# Shaping a nanobody against an S4 domain-containing protein

The target is an S4 domain-containing protein from Neomegalonema, possibly just one domain of it. The binder is a nanobody, numbered sequentially along its chain rather than by an antibody scheme.

Target sequence: MKRDGRGGAKSAPPEALAESSEESGGARRLDKWLFAARWFRTRAAAAEAVASGAVRRNGIRCVKPGQTLNPGDVLTIRRARDVALIRVLAFADRRGGAEQAQGLYQEIGSDHAEPDLASKDARA

Starting nanobody: QVQLVESGGGLVQAGGSLKVSCAASGRTFSSRNMAWFRQAPGKEREFVSGIILGILPLYADSVKGRFTISRDNTKNTVSLQMDSLKPEDTAVYYCAAPNPGNTEIEEPEEMAYWGQGTQVTVSS

In silico complex, binder last:
């Protein structure tokens, strides 16, 4: 059981040494990544969305929640009220705050299925 | 009302090339998801190619490497360049689009708008 400060003498900024640890996250699973990037509220919801076919990887529907992702993969993520096209940039060992999550991907497109865009002539 | 109009069909010899185009008319067509389907005599309509969010191209396995889908800068025209044509590519080619926000472009039953079709005939 390692408390944060054990490493010592402390206050030495361990993050300087951990700076290259991005790839050591082990979080390349599609479901974990979707959760860490805050596309779904829970890991279980992310896994269910993948299993139900709501996510494409590089254009191909992916139903394996454990699918390994690579940097540069393009995901199509469909949710109840929108769809987004994103490029995977990075991985995280765990789900952080919203700013950290936004650093995991680049949004390259989206479409919002406005429930009543009919009132704005979106029916065309 | 949205109307989709295909053009560019015709007769071509095997090994040749042909380009079909789909133009949307009417109100601003905000859906960026469009697909090409084809139907040969006696067969069911099948997915050929499509674009998700105006960005990500998809292709049926039977046409990968031979067909290229593109969208015009005006965003109202989607074209399918068909190279290395085979007699098996002979069909009526239909342009189609789902309602906005729907990315299930491989499924004919998900399409809300259909063009009238253009005949492509590949002679041996």
């Amino acid at each position: 059981m390692k408390r944060d400060g054990r490493g010592g003498a402390k206050s030495a900024p361990p993050e300087a040494l951990a700076e290259s640890s991005e790839e050591s996250g082990g979080a390349r699973r599609l479901d974990k990544w979707l959760f860490a990037a805050r596309w779904f509220r829970t890991r279980a919801a992310a896994a269910e969305a993948v299993a139900s076919g709501a996510v494409r990887r590089n254009g191909i529907r992916c139903v394996k929640p454990g699918q390994t992702l690579n940097p540069g993969d393009v995901l199509t993520i469909r949710r109840a009220r929108d769809v987004a096209l994103i490029r995977v940039l990075a991985f995280a060992d765990r789900r952080g705050g919203a700013e950290q999550a936004q650093g995991l991907y680049q949004e390259i497109g989206s479409d919002h299925a406005e429930p009543d865009l009919a009132s704005k002539d979106a029916r065309a | 009302q949205v109307q989709l109009v295909e053009s560019g069909g015709g007769l071509v010899q095997a090994g040749g090339s042909l380009k079909v185009s789909c133009a949307a008319s009417g109100r601003t067509f905000s859906s960026r998801n469009m697909a090409w389907f084809r139907q040969a005599p006696g067969k069911e309509r099948e997915f050929v190619s499509g674009i998700i969010l105006g960005i990500l191209p998809l292709y049926a396995d039977s046409v990968k490497g031979r067909f290229t889908i593109s969208r015009d800068n005006t965003k109202n025209t989607v074209s399918l360049q068909m190279d290395s044509l085979k007699p098996e590519d002979t069909a009526v080619y239909y342009c189609a689009a789902p309602n906005p926000g729907n990315t299930e472009i491989e499924e004919p039953e998900e399409m809300a708008y259909w063009g009238q079709g253009t005949q492509v005939t590949v002679s041996s």

The site spans target strands carrying R56, T76, R78, D82 to L85 and I108 to H112, along with loop residues including G59, R61, R81 and A113. Initially, the binder's CDR2 rests I52 against target R56, L53 against V83, L85 and S110, I55 and L56 against L85, and L58 against G59. In CDR3, the backbone of T103 hydrogen-bonds to target R56, while E104 and E106 form salt bridges with R61 and R56, respectively.

All structures and binding effects here are computed, not measured, and may be mistaken. Each design makes substitutions in the template, the best binder so far, and is compared with it.

## The CDR2 side of the interface

What happens when I52K in CDR2 accompanies Y113G in CDR3?

The pair is predicted to be severely damaging. I52 lies against target R56 in the template, Y113 has no consistent contact, and the new design cannot be placed with confidence. Lysine beside arginine may bring repulsion, but losing tyrosine could also loosen CDR3.

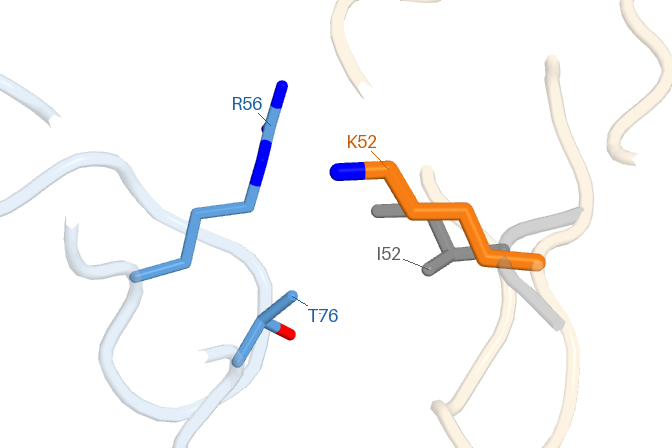
I52K, overlaid on the template's pose near target R56 and T76, with the old side chain gray, the new one orange and target residues blue. In every panel, a dashed line is a polar contact in that particular model; the text counts only contacts that most of the models share.

How does I55V in CDR2 fare with I105L in CDR3?

The design ranks about level, so the template stays. The smaller valine keeps isoleucine's contact with target L85 and also meets I108, while residue 105 only grazes R56 in either form. Both substitutions preserve hydrophobic character, though the tie could hide opposing effects.

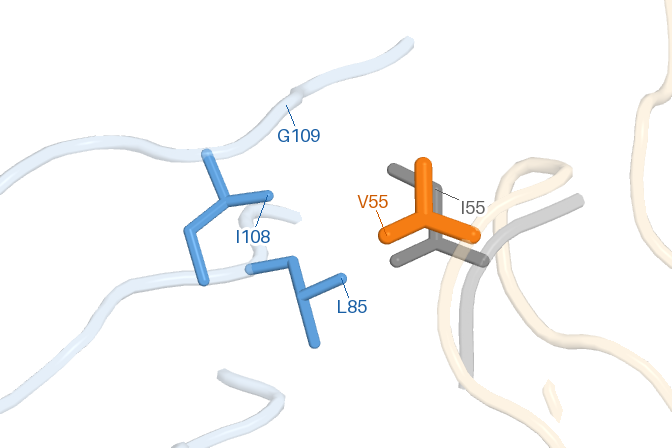
I55V beside target L85, I108 and G109.

What does I52W do together with G101H in CDR3?

This design comes out far behind in the prediction. Where I52 meets target R56 and G101 has no regular partner, two rings now leave no dependable pose. Tryptophan may crowd the interface, but histidine's share cannot be separated.

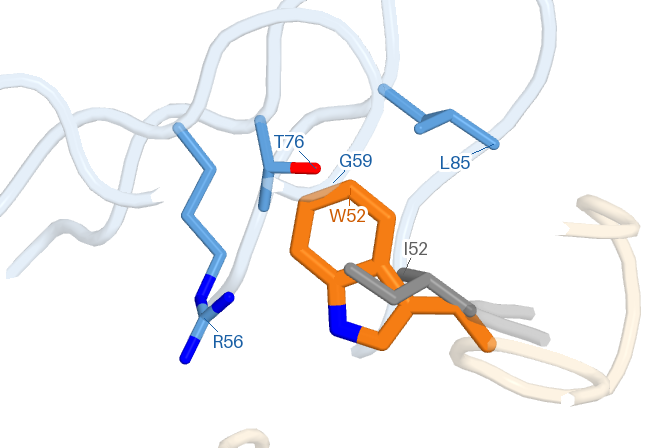
I52W with target R56, G59, T76 and L85.

What is the effect of I55V alone?

It ranks lower. Valine still touches target L85, and binder T103 gains a contact with T76. Removing a carbon may thin the hydrophobic packing, although the contacts show no obvious loss.

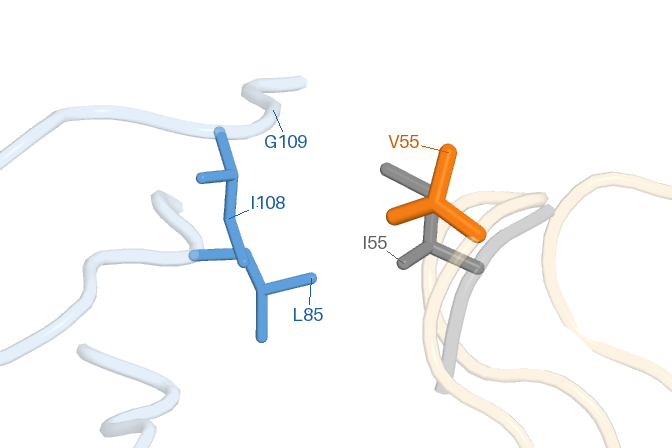
I55V near target L85, I108 and G109.

How does I52H compare with the template?

Histidine comes out behind in the prediction. It keeps isoleucine's contact with target R56 and also reaches T76, so touching more residues is not enough. A flat, polar ring may fit here less well than a branched hydrocarbon.

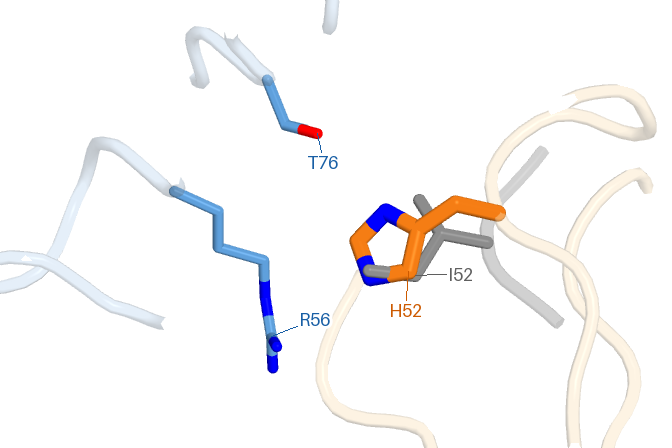
I52H next to target R56 and T76.

What about I52Y at the same position?

Tyrosine is predicted to be highly damaging. Isoleucine's packing against target R56 gives way to an uncertain pose. Since nothing else changes, the cost belongs to position 52, plausibly because a large ring is hard to accommodate there.

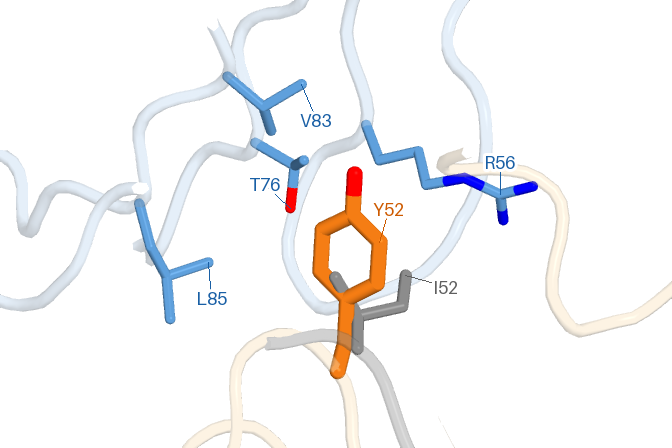
I52Y among target R56, T76, V83 and L85.

What follows from S30T in CDR1 with L56D in CDR2?

The design ranks far lower. Binder S30 has no lasting contact and L56 leans on target L85, but after substitution no reliable pose emerges. Putting a charge against leucine is the likelier problem, although it is not tested alone.

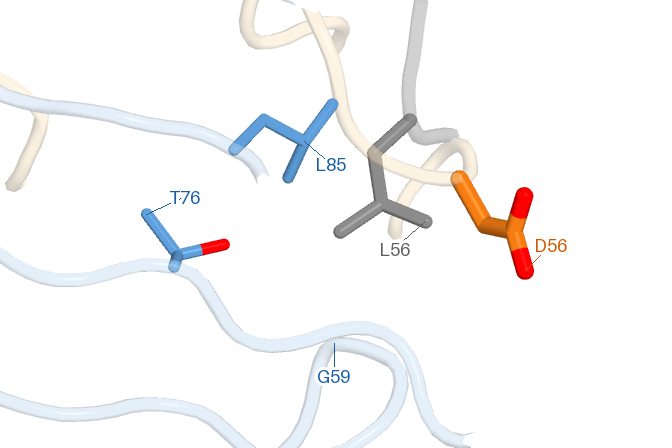
L56D, superimposed on the template's pose, with target G59, T76 and L85.

How do L53Q and L58I work together in CDR2?

They come out well behind in the prediction, without a trustworthy pose. In the template, L53 covers target V83, L85 and S110, and L58 rests on G59. Glutamine brings a polar amide to a largely hydrophobic patch, while isoleucine moves a branch closer to the backbone. Either could disturb the fit.

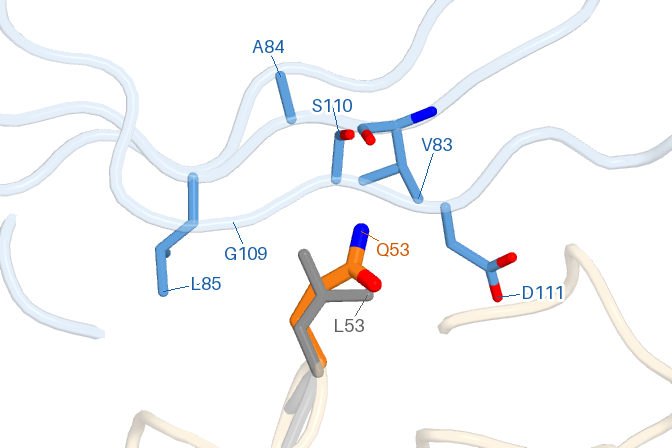
L53Q, overlaid on the template's pose, with target V83, A84, L85, G109, S110 and D111.

## CDR3 and the binder's neighbouring loops

What results when I55V is paired with G101L in CDR3?

The combination is predicted to be advantageous and becomes the template. Residue 55 stays on target L85. Whereas glycine has no consistent contact, L101 nestles against R81, D82, D111, H112 and A113, and its backbone hydrogen-bonds to R78.

Because I55V alone ranks lower, the gain points to G101L. Leucine probably fills unused space, since even charged residues offer carbon-rich surfaces to pack against.

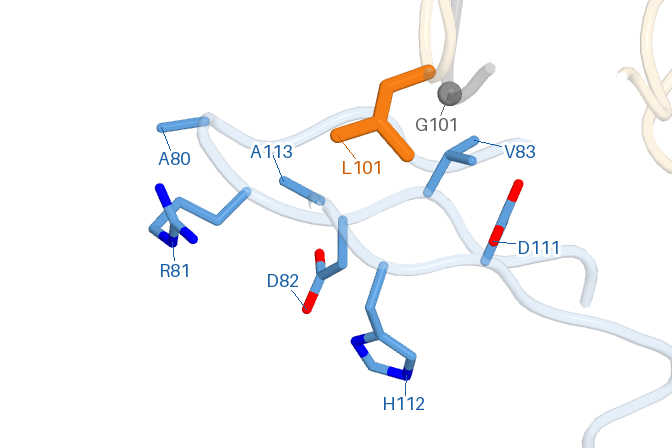
G101L with target A80, R81, D82, V83, D111, H112 and A113.

How does I52H behave in this template?

It ranks lower. Histidine retains isoleucine's contact with target R56 and both touches and hydrogen-bonds to T76. Elsewhere, binder L101 gains target V83 and E104 forms a salt bridge with R56. These additions do not explain the decline, which may again reflect the ring's shape or the cost of burying polar atoms.

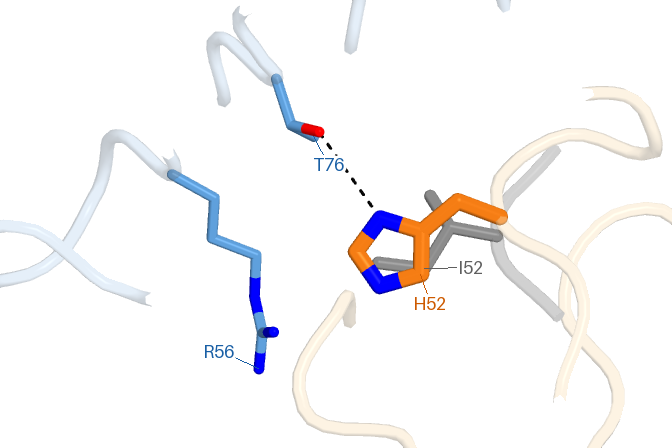
I52H alongside target R56 and T76.

What does L58D do in CDR2?

It is predicted to be very damaging. Leucine lies on target G59, whereas the aspartate design finds no convincing pose. Glycine exposes backbone that a nonpolar side chain can cover, and a short, charged one probably does this poorly, even at a site rich in arginine.

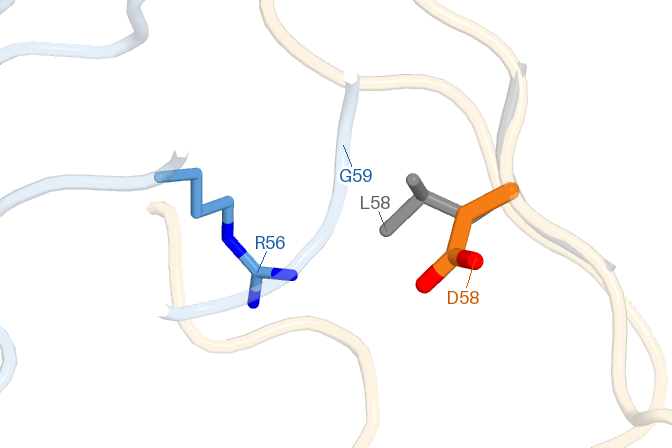
L58D, laid over the template's pose, near target R56 and G59.

How does S31R in CDR1 fare with N102L in CDR3?

The pair comes out behind in the prediction. Serine has no regular contact, and arginine merely brushes target S110 and D111. N102 packs against and hydrogen-bonds to target R78, which leucine, lacking a polar group, only skims. Binder R32 also loses its hydrogen bond to the S110 backbone, and E104 its salt bridge with R61. These polar losses could explain the result, but neither substitution is isolated.

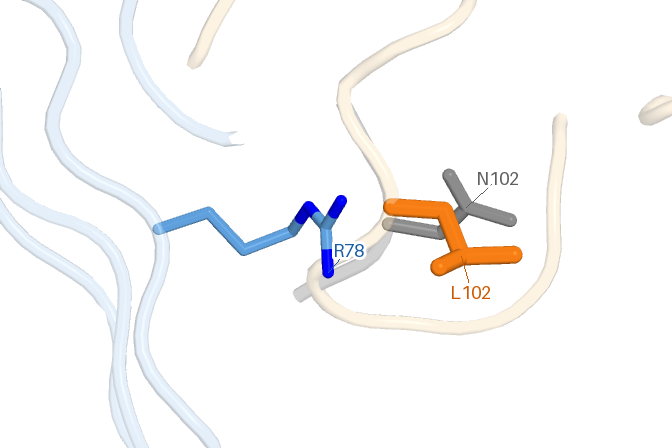
N102L beside target R78.

What happens with L101N and T103V, both in CDR3?

The design ranks much lower. Asparagine only grazes the target surface around R81 and H112 that leucine packs against, and the backbone bond to R78 disappears. V103 keeps threonine's backbone bond to target R56 but contacts V83 instead of T76. Weaker packing at 101 seems the likelier cause, though valine may contribute.

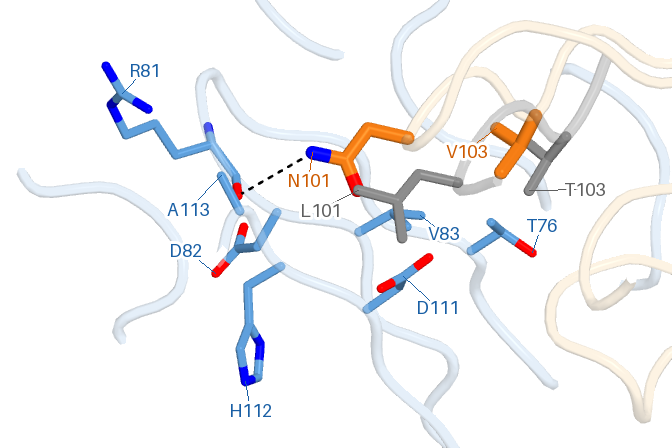
L101N and T103V with target T76, R81, D82, V83, D111, H112 and A113.

## Where CDR2 and CDR3 meet the target's strands

What is the effect of I52F and L56F together?

Their predicted effect is strongly damaging. F52 keeps target R56 and adds T76, but binder residue 56 leaves L85 for N58 and G59. Binder L53 loses target A84 and S110, while T103 gains V83. The rings appear to displace CDR2, suggesting that hydrophobicity cannot make up for shape.

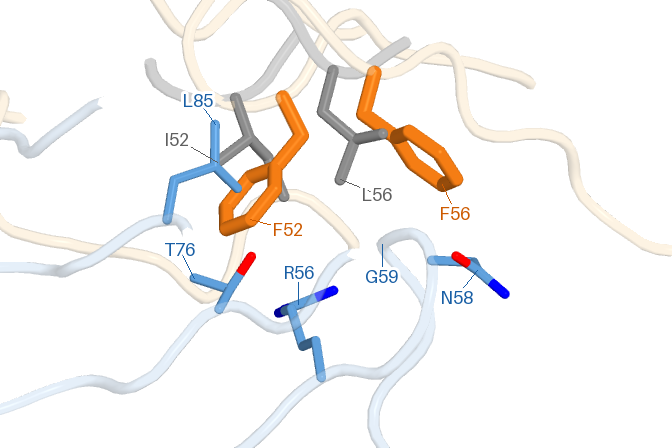
I52F and L56F with target R56, N58, G59, T76 and L85.

How does V55T combine with L101I?

The pair is predicted to be tolerated, with no clear gain, so the template stands. Threonine, shaped like valine, remains on target L85. I101 keeps leucine's contacts with R81, D82, H112 and A113 and trades D111 for V83. Its backbone bond to R78 is lost, as is binder R32's bond to S110. The tie suggests that nonpolar bulk at 101 matters more than these bonds.

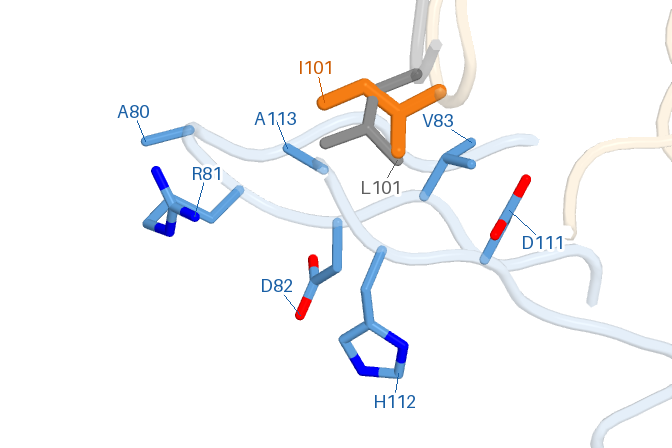
L101I among target A80, R81, D82, V83, D111, H112 and A113.

What does I105L do by itself in CDR3?

It ranks higher and is carried forward in the template. Leucine, like isoleucine, scarcely reaches target R56, so direct contact does not explain the gain. However, binder I52 now also touches target T76, and V55 reaches I108. The altered branching may help the loops settle. This also fits the earlier tie, in which I105L may have offset I55V.

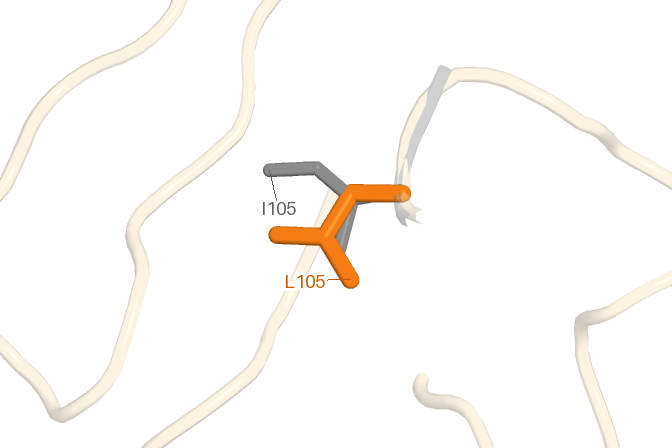
I105L, with no target residue close enough to be drawn.

How does I52H fare with L105 in place?

It comes out far behind in the prediction. Isoleucine packs against both target R56 and T76, while histidine keeps R56 and exchanges the T76 packing for a hydrogen bond. Binder V55 also loses target I108. As on the earlier templates, the ring seems a poorer fit, and a hydrogen bond does not compensate.

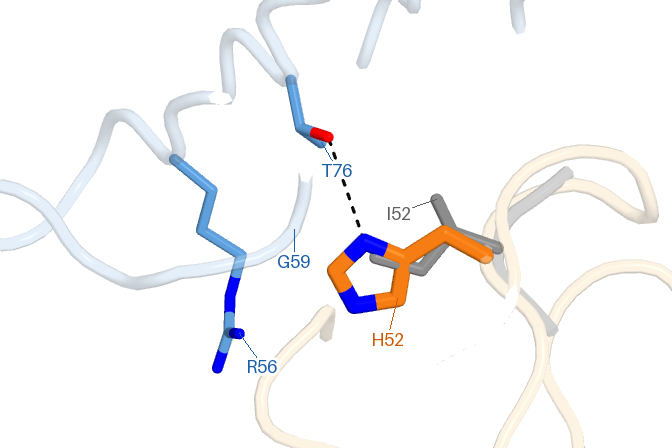
I52H near target R56, G59 and T76.

What comes of P57K in CDR2 with T103I in CDR3?

The design ranks lower. Neither proline nor lysine at 57 holds a target contact. I103 retains threonine's backbone bond to R56 and its packing on T76, and adds V83, but binder I52 loses T76. The larger residue may nudge I52 aside, or removing proline may relax CDR2.

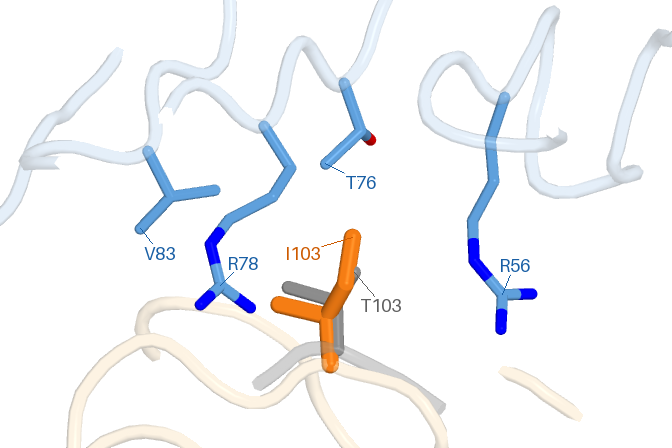
T103I with target R56, T76, R78 and V83.

## What this target wants from a binder

The best design carries I55V, G101L and I105L. It ranks far higher than the starting nanobody in the prediction, with moderate confidence in its interface.

Final nanobody: QVQLVESGGGLVQAGGSLKVSCAASGRTFSSRNMAWFRQAPGKEREFVSGIILGVLPLYADSVKGRFTISRDNTKNTVSLQMDSLKPEDTAVYYCAAPNPLNTELEEPEEMAYWGQGTQVTVSS

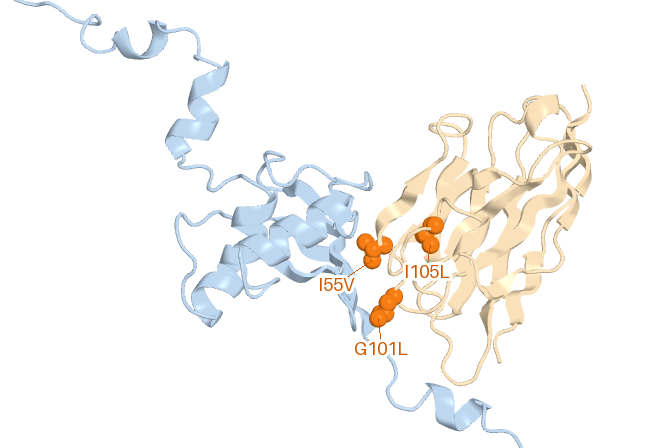
The whole final complex, with the target pale blue, the binder pale orange and side chains that differ from the start as orange spheres.

The predictions favor an aliphatic CDR2: I52 against target R56 and T76, L53 across V83 to L85 and S110, L56 on L85, and L58 on G59. Binder position 55, facing L85 and I108, accepts valine or threonine in combination with other substitutions, although valine alone ranks below isoleucine.

In CDR3, they favor a branched hydrophobic side chain at 101, packed against target R81, D82, H112 and A113, and leucine at 105, which probably acts indirectly. Polar contacts complete the modelled interface. The binder's T103 backbone and E106 engage target R56, E104 pairs with R61 and R78, and R32 bonds to the S110 backbone. These charged binder residues are never substituted, so their importance is inferred from contacts alone.

The predictions argue most clearly against rings at binder position 52 and aspartate at 58. Paired substitutions also suggest caution with lysine at 52, polar residues at 53 or 101, charge or a ring at 56, and replacing P57, N102 or T103. Overall, they favor well-fitting aliphatic side chains over added bulk or extra hydrogen bonds.